# Fitting a nanobody to a DUF7716 protein

The surface this nanobody covers is a patchwork of helices, strands and loops, with charged side chains beside hydrophobic ones. It belongs to a DUF7716 domain-containing protein from Burkholderiaceae. All structures and outcomes here are computed, and none is confirmed by experiment.

Target sequence: MKLYRTIQELLGELDKLNWDAALFVDQSSWATKPRETEILYLEGDDELEDVVAGTHLPKIANDRGMRQLLDVETFRDVVNFERKRKSAASEADIIHALDCYREKDDFYDPHH

Starting nanobody: EVQLVESGGGLVQPGGSLRLSCAASGFTFSSYYMSWVRQAPGKGLEWIGRISLFDETAYNPSLESLVTISRDNSKNTLYLQMNSLRAEDTATYYCARRKKGGYGYSPLSRFDVWGQGTTVTVSS

Computed backbone of the complex, before any changes:
């Protein structure tokens, strides 16, 4: 488990993240002030598979009032794709790309 | 109805090549990560690789030189090209759709739709 204070801190470790991990945020905070939102990084069976009964939500995330932002594999791919499109991509550009991915696929994330 | 149907399996000689197909229906194919997974007789599931919704591929390092994954979004079809096949490549090959937001170490926890599989036998 690791708690990143900002997306900037998380992006600084992008290549070190485990591909099978996931990221969690307070959804209201992310929606209104994403640059100031803490991001919870969970990895491994102990953290990810210990879920609230009847859900896929890790108890660690639920205890903090957090819901899934993205899995790490998708997060990394979205960031890398945006940086290929726009070599000087800003933090705002990256946040926009992440939210476009989360919204534009026309389907529900069944657990956020 | 969401479906994945693999085809193209069969008997092939060592050193041969084979192209597997996976026909997808009932969902927006281009918006999902798609994976190939195999299971040799008496063995556990082995992840082969995946293709992202940006057409970026990643492979199991032990198989990277032998396989190529591609997709054709206009045909809703995922492909697995296998070359230089060996007896140890004998397995049932599955295509699998990754859950949105899917994570974890187990293929059963990461994928929400599986095909029935197609069997590849590498034998002289």
């Amino acid at each position: 488990m690791k708690l990143y204070r900002t997306i900037q801190e998380l992006l600084g470790e992008l290549d070190k993240l485990n591909w099978d991990a996931a990221l969690f945020v307070d959804q209201s905070s992310w929606a209104t002030k994403p640059r100031e939102t803490e991001i919870l990084y969970l990895e491994g069976d102990d953290e990810l598979e210990d879920v609230v009964a009847g859900t896929h939500l890790p108890k660690i995330a639920n205890d903090r009032g957090m819901r899934q932002l993205l899995d790490v594999e998708t997060f990394r791919d979205v960031v890398n794709f945006e940086r290929k499109r726009k070599s000087a991509a800003s933090e705002a550009d990256i946040i926009h790309a992440l939210d476009c991915y989360r919204e534009k696929d026309d389907f529900y994330d069944p657990h956020h | 109805e969401v479906q994945l149907v693999e085809s193209g399996g069969g008997l092939v000689q060592p050193g041969g090549s084979l192209r597997l197909s996976c026909a997808a229906s009932g969902f927006t194919f281009s918006s999902y990560y798609m994976s190939w997974v195999r299971q040799a007789p008496g063995k556990g599931l082995e992840w082969i690789g995946r293709i992202s919704l940006f057409d970026e591929t990643a492979y199991n390092p032990s198989l990277e030189s032998l396989v190529t994954i591609s997709r054709d979004n206009s045909k809703n079809t995922l492909y697995l090209q296998m070359n230089s096949l060996r007896a140890e490549d004998t397995a049932t090959y599955y295509c699998a759709r990754r859950k949105k937001g899917g994570y974890g170490y187990s293929p059963l926890s990461r994928f929400d739709v599986w095909g029935q599989g197609t069997t590849v036998t590498v034998s002289s």

Each round alters the best design so far. Substituted residues belong to the binder, and the residues they touch belong to the target. Numbering is sequential along each chain.

## The binder's CDR3 and CDR2 loops

Q: Tyr105 in CDR3 rests against the target's Asp20. With Tyr105 to Lys, is binding tightened or loosened?

A: Tightened greatly, by the look of the prediction, and the substitution is kept. Lys105 also rests against Asp20, where a positive charge probably suits the acidic loop better than an aromatic ring.

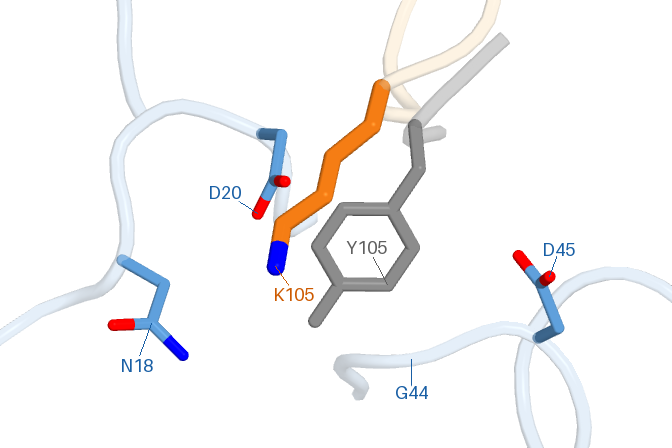
Tyr105 to Lys, with the old side chain gray, the new one orange, and target residues Asn18, Asp20, Gly44 and Asp45 blue. The close-ups each come from a single predicted structure, whose polar contacts are dashed; a bond that most other predictions lack is treated as absent in the text.

Q: Phe54 in CDR2 covers Asp77, Val78 and Phe81 on a target helix, while Lys105 touches Asp20. Does Phe54 to Leu with Lys105 to Arg leave binding intact?

A: No, it impairs predicted binding. Arg105 forms a salt bridge with Asp20, but Leu54 reaches only Phe81. Reduced helix coverage is the likelier cause, though this round cannot separate the two.

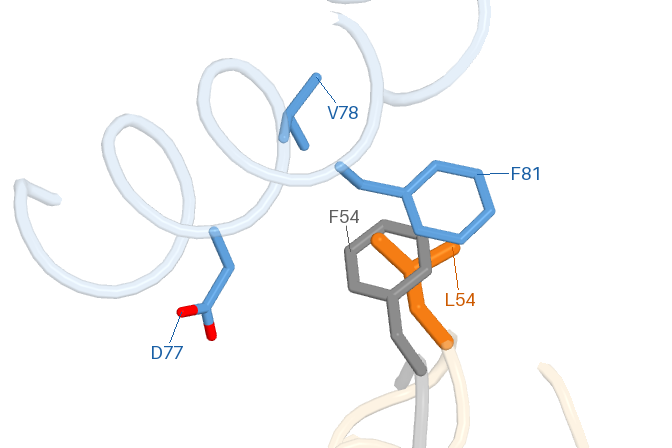
Phe54 to Leu beside the target's Asp77, Val78 and Phe81.

Q: Arg98 in CDR3 forms salt bridges with Asp71 and Glu73 and a hydrogen bond with Thr74. Tell me if Arg98 to Leu, plus Phe54 to Ser at the helix contact, compromises binding.

A: Yes, predicted binding is severely compromised, and the nanobody cannot be placed reliably. Losing both a charged anchor and an aromatic contact is presumably too much.

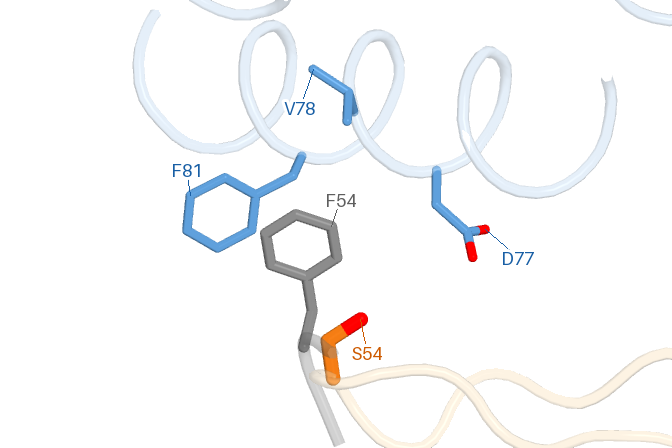
Phe54 to Ser beside the target's Asp77, Val78 and Phe81.

Q: Lys99 in CDR3 has no consistent target partner. With Lys99 to Glu, is binding tightened or loosened?

A: Loosened sharply, the prediction suggests. Glu99 just grazes His56, while the binder's Phe54 and Arg110 lose contact with Val78 and Trp19, respectively. The charge reversal may disturb CDR3 or be repelled by the acidic surface.

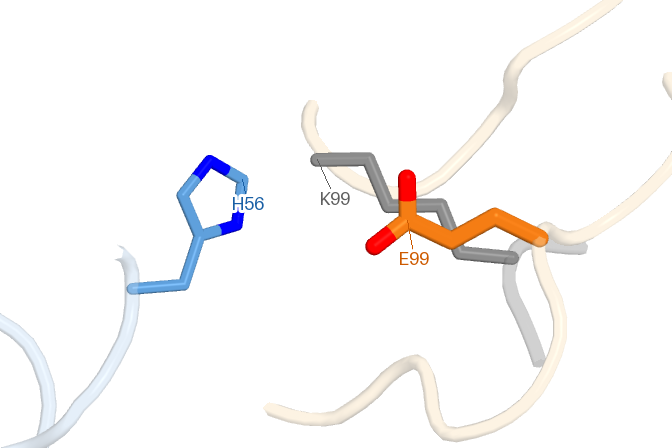
Lys99 to Glu near the target's His56.

Q: Leu53 in CDR2 leans on Tyr101, and Gly102 in CDR3 brushes Asp71. Does Leu53 to Ile with Gly102 to Ala leave binding intact?

A: Yes, and it improves predicted binding, so both carry forward. Their contacts are unchanged and do not explain the gain. The binder's Glu56 no longer sits near the like-charged Asp77, but neither substitution can claim the credit alone.

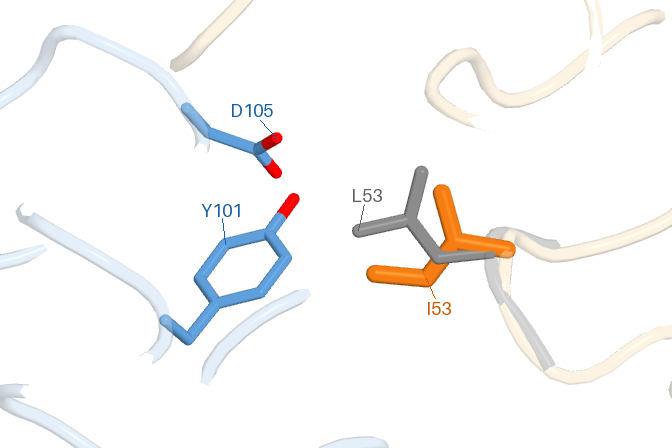
Leu53 to Ile with the target's Tyr101 and Asp105.

Q: Ala102 only skims Asp71. Tell me if Ala102 to Val compromises binding.

A: Yes, modelled binding is compromised. Val102 presses against Asp71, and the binder's Lys105 gains contact with Trp19. Covering a carboxylate with a greasy group may cost more than the extra contact returns.

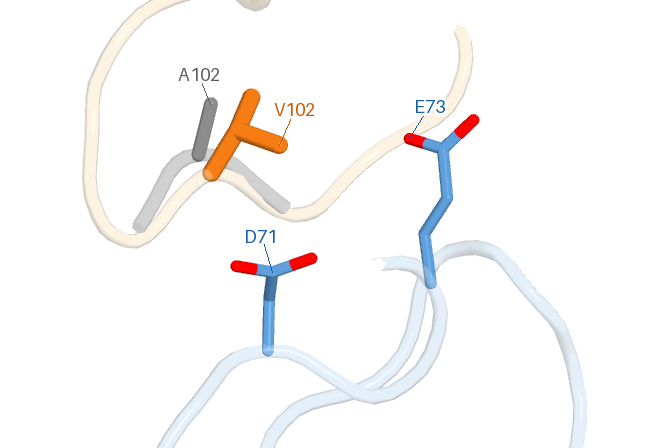
Ala102 to Val near the target's Asp71 and Glu73.

## Around the target's Glu73

Q: Arg50 in CDR2 forms salt bridges with Glu73 and Asp77. Arg110 in CDR3 pairs with Glu73 and lies against Trp19. With Arg50 to Glu and Arg110 to Lys, is binding tightened or loosened?

A: Loosened, going by the prediction. Lys110 keeps the salt bridge but loses Trp19, while Glu50 loses both bridges and puts a negative charge near Glu73. Repulsion plausibly contributes, though either substitution could matter.

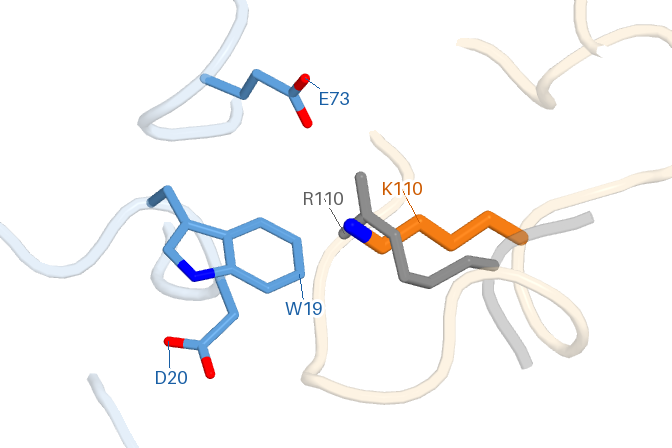
Arg110 to Lys with the target's Trp19, Asp20 and Glu73.

Q: Arg98 engages Asp71, Glu73 and Thr74. Does Arg98 to Tyr leave binding intact?

A: No, it badly impairs predicted binding. Tyr98 makes only a glancing contact with Glu73. A neutral ring apparently cannot replace a positive group that spans two carboxylates.

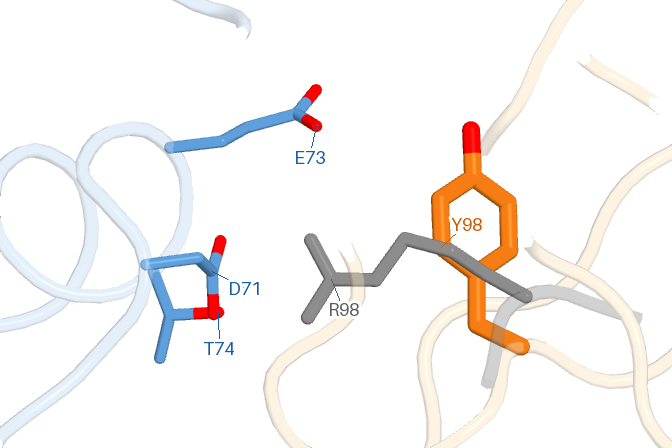
Arg98 to Tyr facing the target's Asp71, Glu73 and Thr74.

Q: Tyr33 in CDR1 sits against Glu73 and Asp77, hydrogen bonding to the latter. Gly104 in CDR3 shares a backbone hydrogen bond with Asp20. Tell me if Tyr33 to Ala with Gly104 to Arg compromises binding.

A: Yes, computed binding suffers heavily, and no dependable arrangement emerges. Alanine lacks the ring and hydroxyl, and arginine may crowd the loop, so either could be responsible.

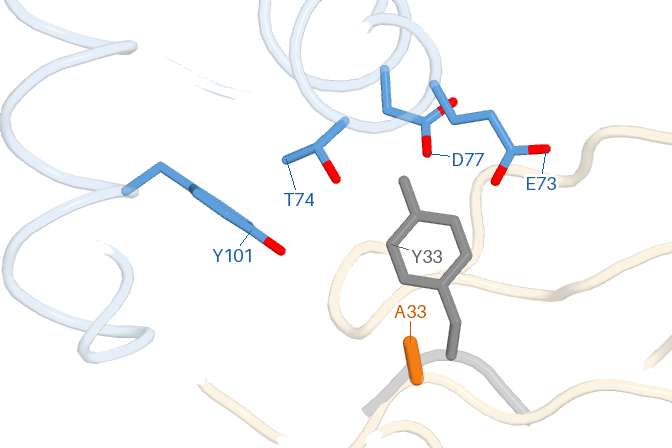
Tyr33 to Ala with the target's Glu73, Thr74, Asp77 and Tyr101.

Q: Gly101 in CDR3 hydrogen bonds to Gln68 through its backbone, and Arg98 holds Asp71, Glu73 and Thr74. With Arg98 to Tyr and Gly101 to Thr, is binding tightened or loosened?

A: Greatly loosened in the prediction, with the nanobody's placement uncertain. Tyr98 alone already causes a large loss, so this says little about Thr101.

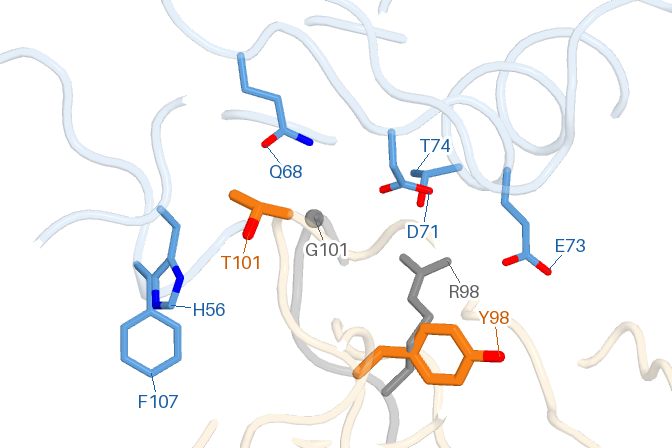
Arg98 to Tyr and Gly101 to Thr near the target's Gln68, Asp71, Glu73 and Thr74.

## The target's Asp77 and the edges of the site

Q: Ser52 in CDR2 lightly touches Asp77. Does Ser52 to Ile leave binding intact?

A: No, predicted binding drops steeply. Ile52 settles against Asp77, while the binder's Phe54 loses that contact and its Lys100 loses a salt bridge to Asp105. A branched hydrocarbon probably crowds the spot while offering the carboxylate no hydrogen bond.

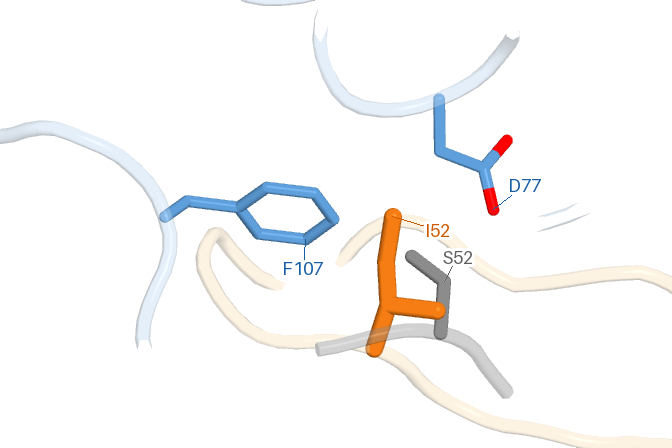
Ser52 to Ile with the target's Asp77 and Phe107.

Q: Ser31 in CDR1 just reaches Asp105. Tell me if Ser31 to Ile compromises binding.

A: No, modelled binding is intact but about the same, so Ser31 stays. Ile31 meets Tyr108, a contact that may be too peripheral to matter.

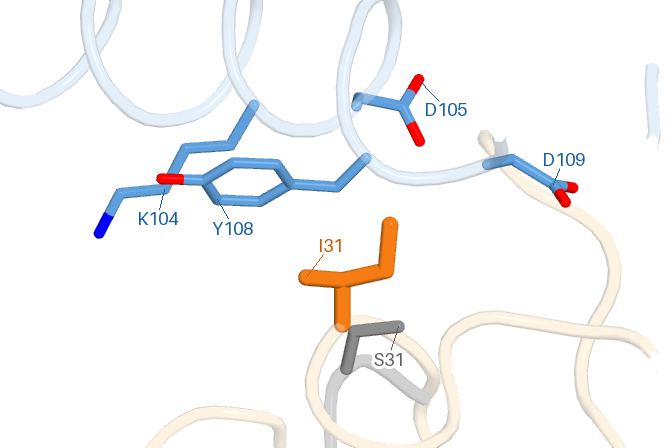
Ser31 to Ile near the target's Lys104, Asp105, Tyr108 and Asp109.

Q: Gly104 bonds backbone to backbone with Asp20. With Gly104 to Tyr, is binding tightened or loosened?

A: Much loosened, as modelled. Tyr104 lies against His56 instead, and the nanobody shifts. Some contacts form, but the binder's Tyr33 leaves Glu73, and its Lys100 and Gly101 lose their bonds to Asp105 and Gln68. The original fit likely depends on glycine's small size or flexibility.

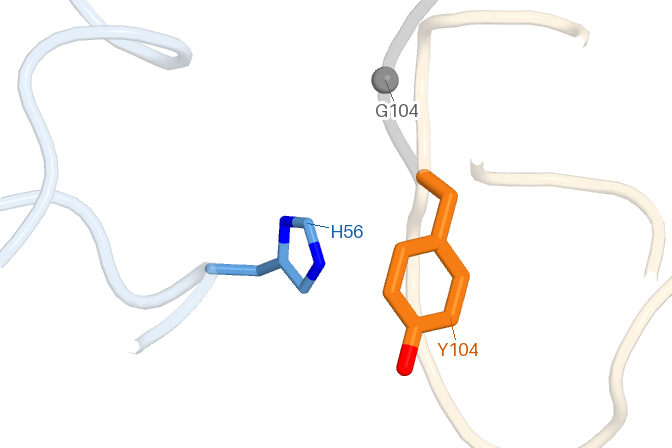
Gly104 to Tyr near the target's His56, with the old binder overlaid on the new pose.

Q: Ser31 again starts in faint contact with Asp105. Does Ser31 to Tyr leave binding intact?

A: Yes, predicted binding is essentially untouched, and the substitution is not kept. Tyr31 rests on the target's Lys104, again suggesting a tolerant position with little to gain.

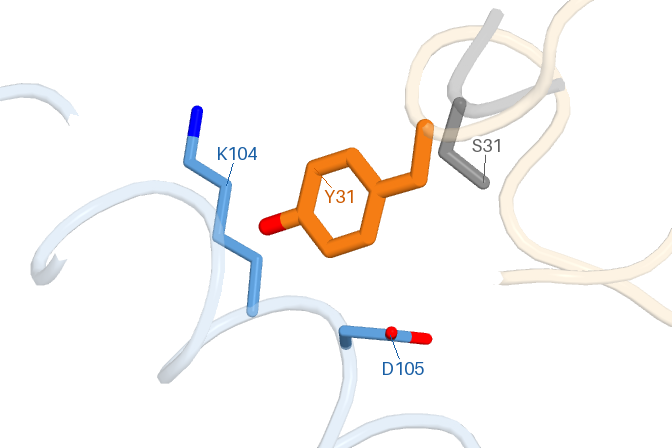
Ser31 to Tyr beside the target's Lys104 and Asp105.

Q: In the best design so far, Lys105 lies against Asp20 and forms a salt bridge with it. Tell me if Lys105 to Arg compromises binding.

A: No, computed binding is about the same, and Lys105 stays. Arg105 keeps the bridge and adds contact with Trp19. Either positive residue seems to serve, which points to Leu54 as the likely problem in the second round.

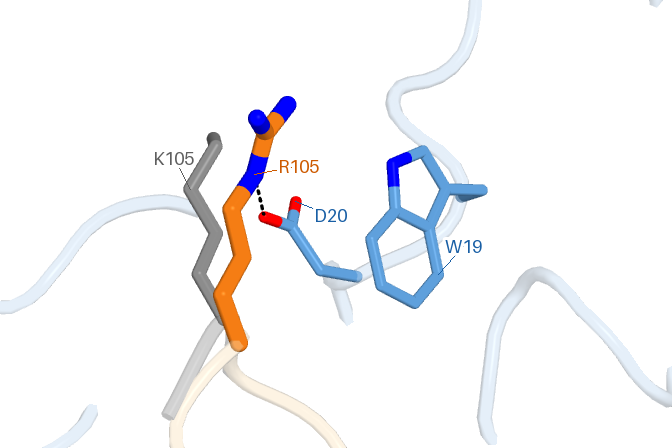
Lys105 to Arg with the target's Trp19 and Asp20.

Q: Ser52 still only brushes Asp77. With Ser52 to Asn, is binding tightened or loosened?

A: Tightened, by the look of the prediction, and Asn52 is kept. It hydrogen bonds to Asp77, which isoleucine's side chain cannot do. That seems to outweigh having the binder's Glu56 near Asp77 again.

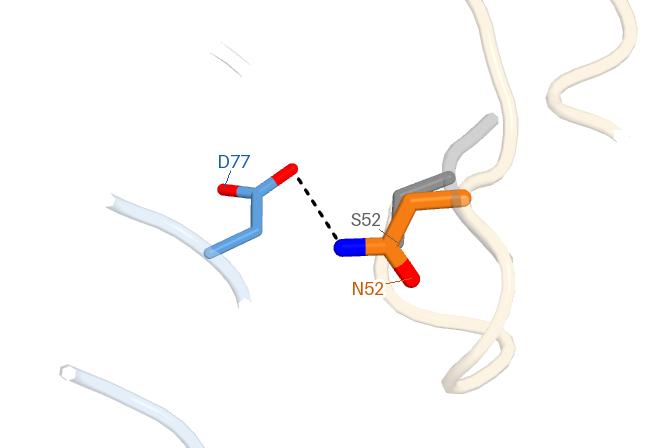
Ser52 to Asn facing the target's Asp77.

## The whole interface

The best design overall combines Ser52 to Asn, Leu53 to Ile, Gly102 to Ala and Tyr105 to Lys. It is predicted to bind far better than the starting nanobody, with a confidently modelled interface.

Final sequence: EVQLVESGGGLVQPGGSLRLSCAASGFTFSSYYMSWVRQAPGKGLEWIGRINIFDETAYNPSLESLVTISRDNSKNTLYLQMNSLRAEDTATYYCARRKKGAYGKSPLSRFDVWGQGTTVTVSS

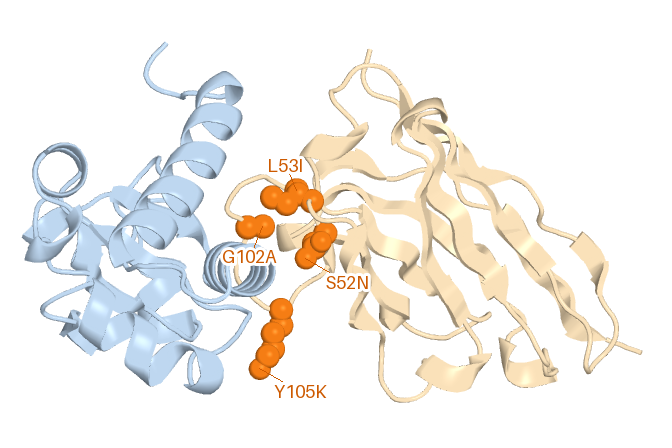
The final complex, with the target pale blue, the binder pale orange and the substituted side chains as orange spheres.

The predictions favor a binder that meets this target's carboxylates with positive charges and hydrogen bond donors. The clearest cases are Arg98 at Asp71 and Glu73, Asn52 at Asp77, and Lys or Arg at binder position 105 beside Asp20. They also favor glycine at binder position 104 and a small residue at 102, while 31 is tolerant.

The binder's aromatic Tyr33 and Phe54 and positive Arg50 and Arg110 look worth keeping, although that evidence comes from paired substitutions. The changes to avoid are an acidic residue at binder position 99 and probably 50, branched hydrophobic groups at 52 or 102, bulk at 104, and loss of the charge at 98.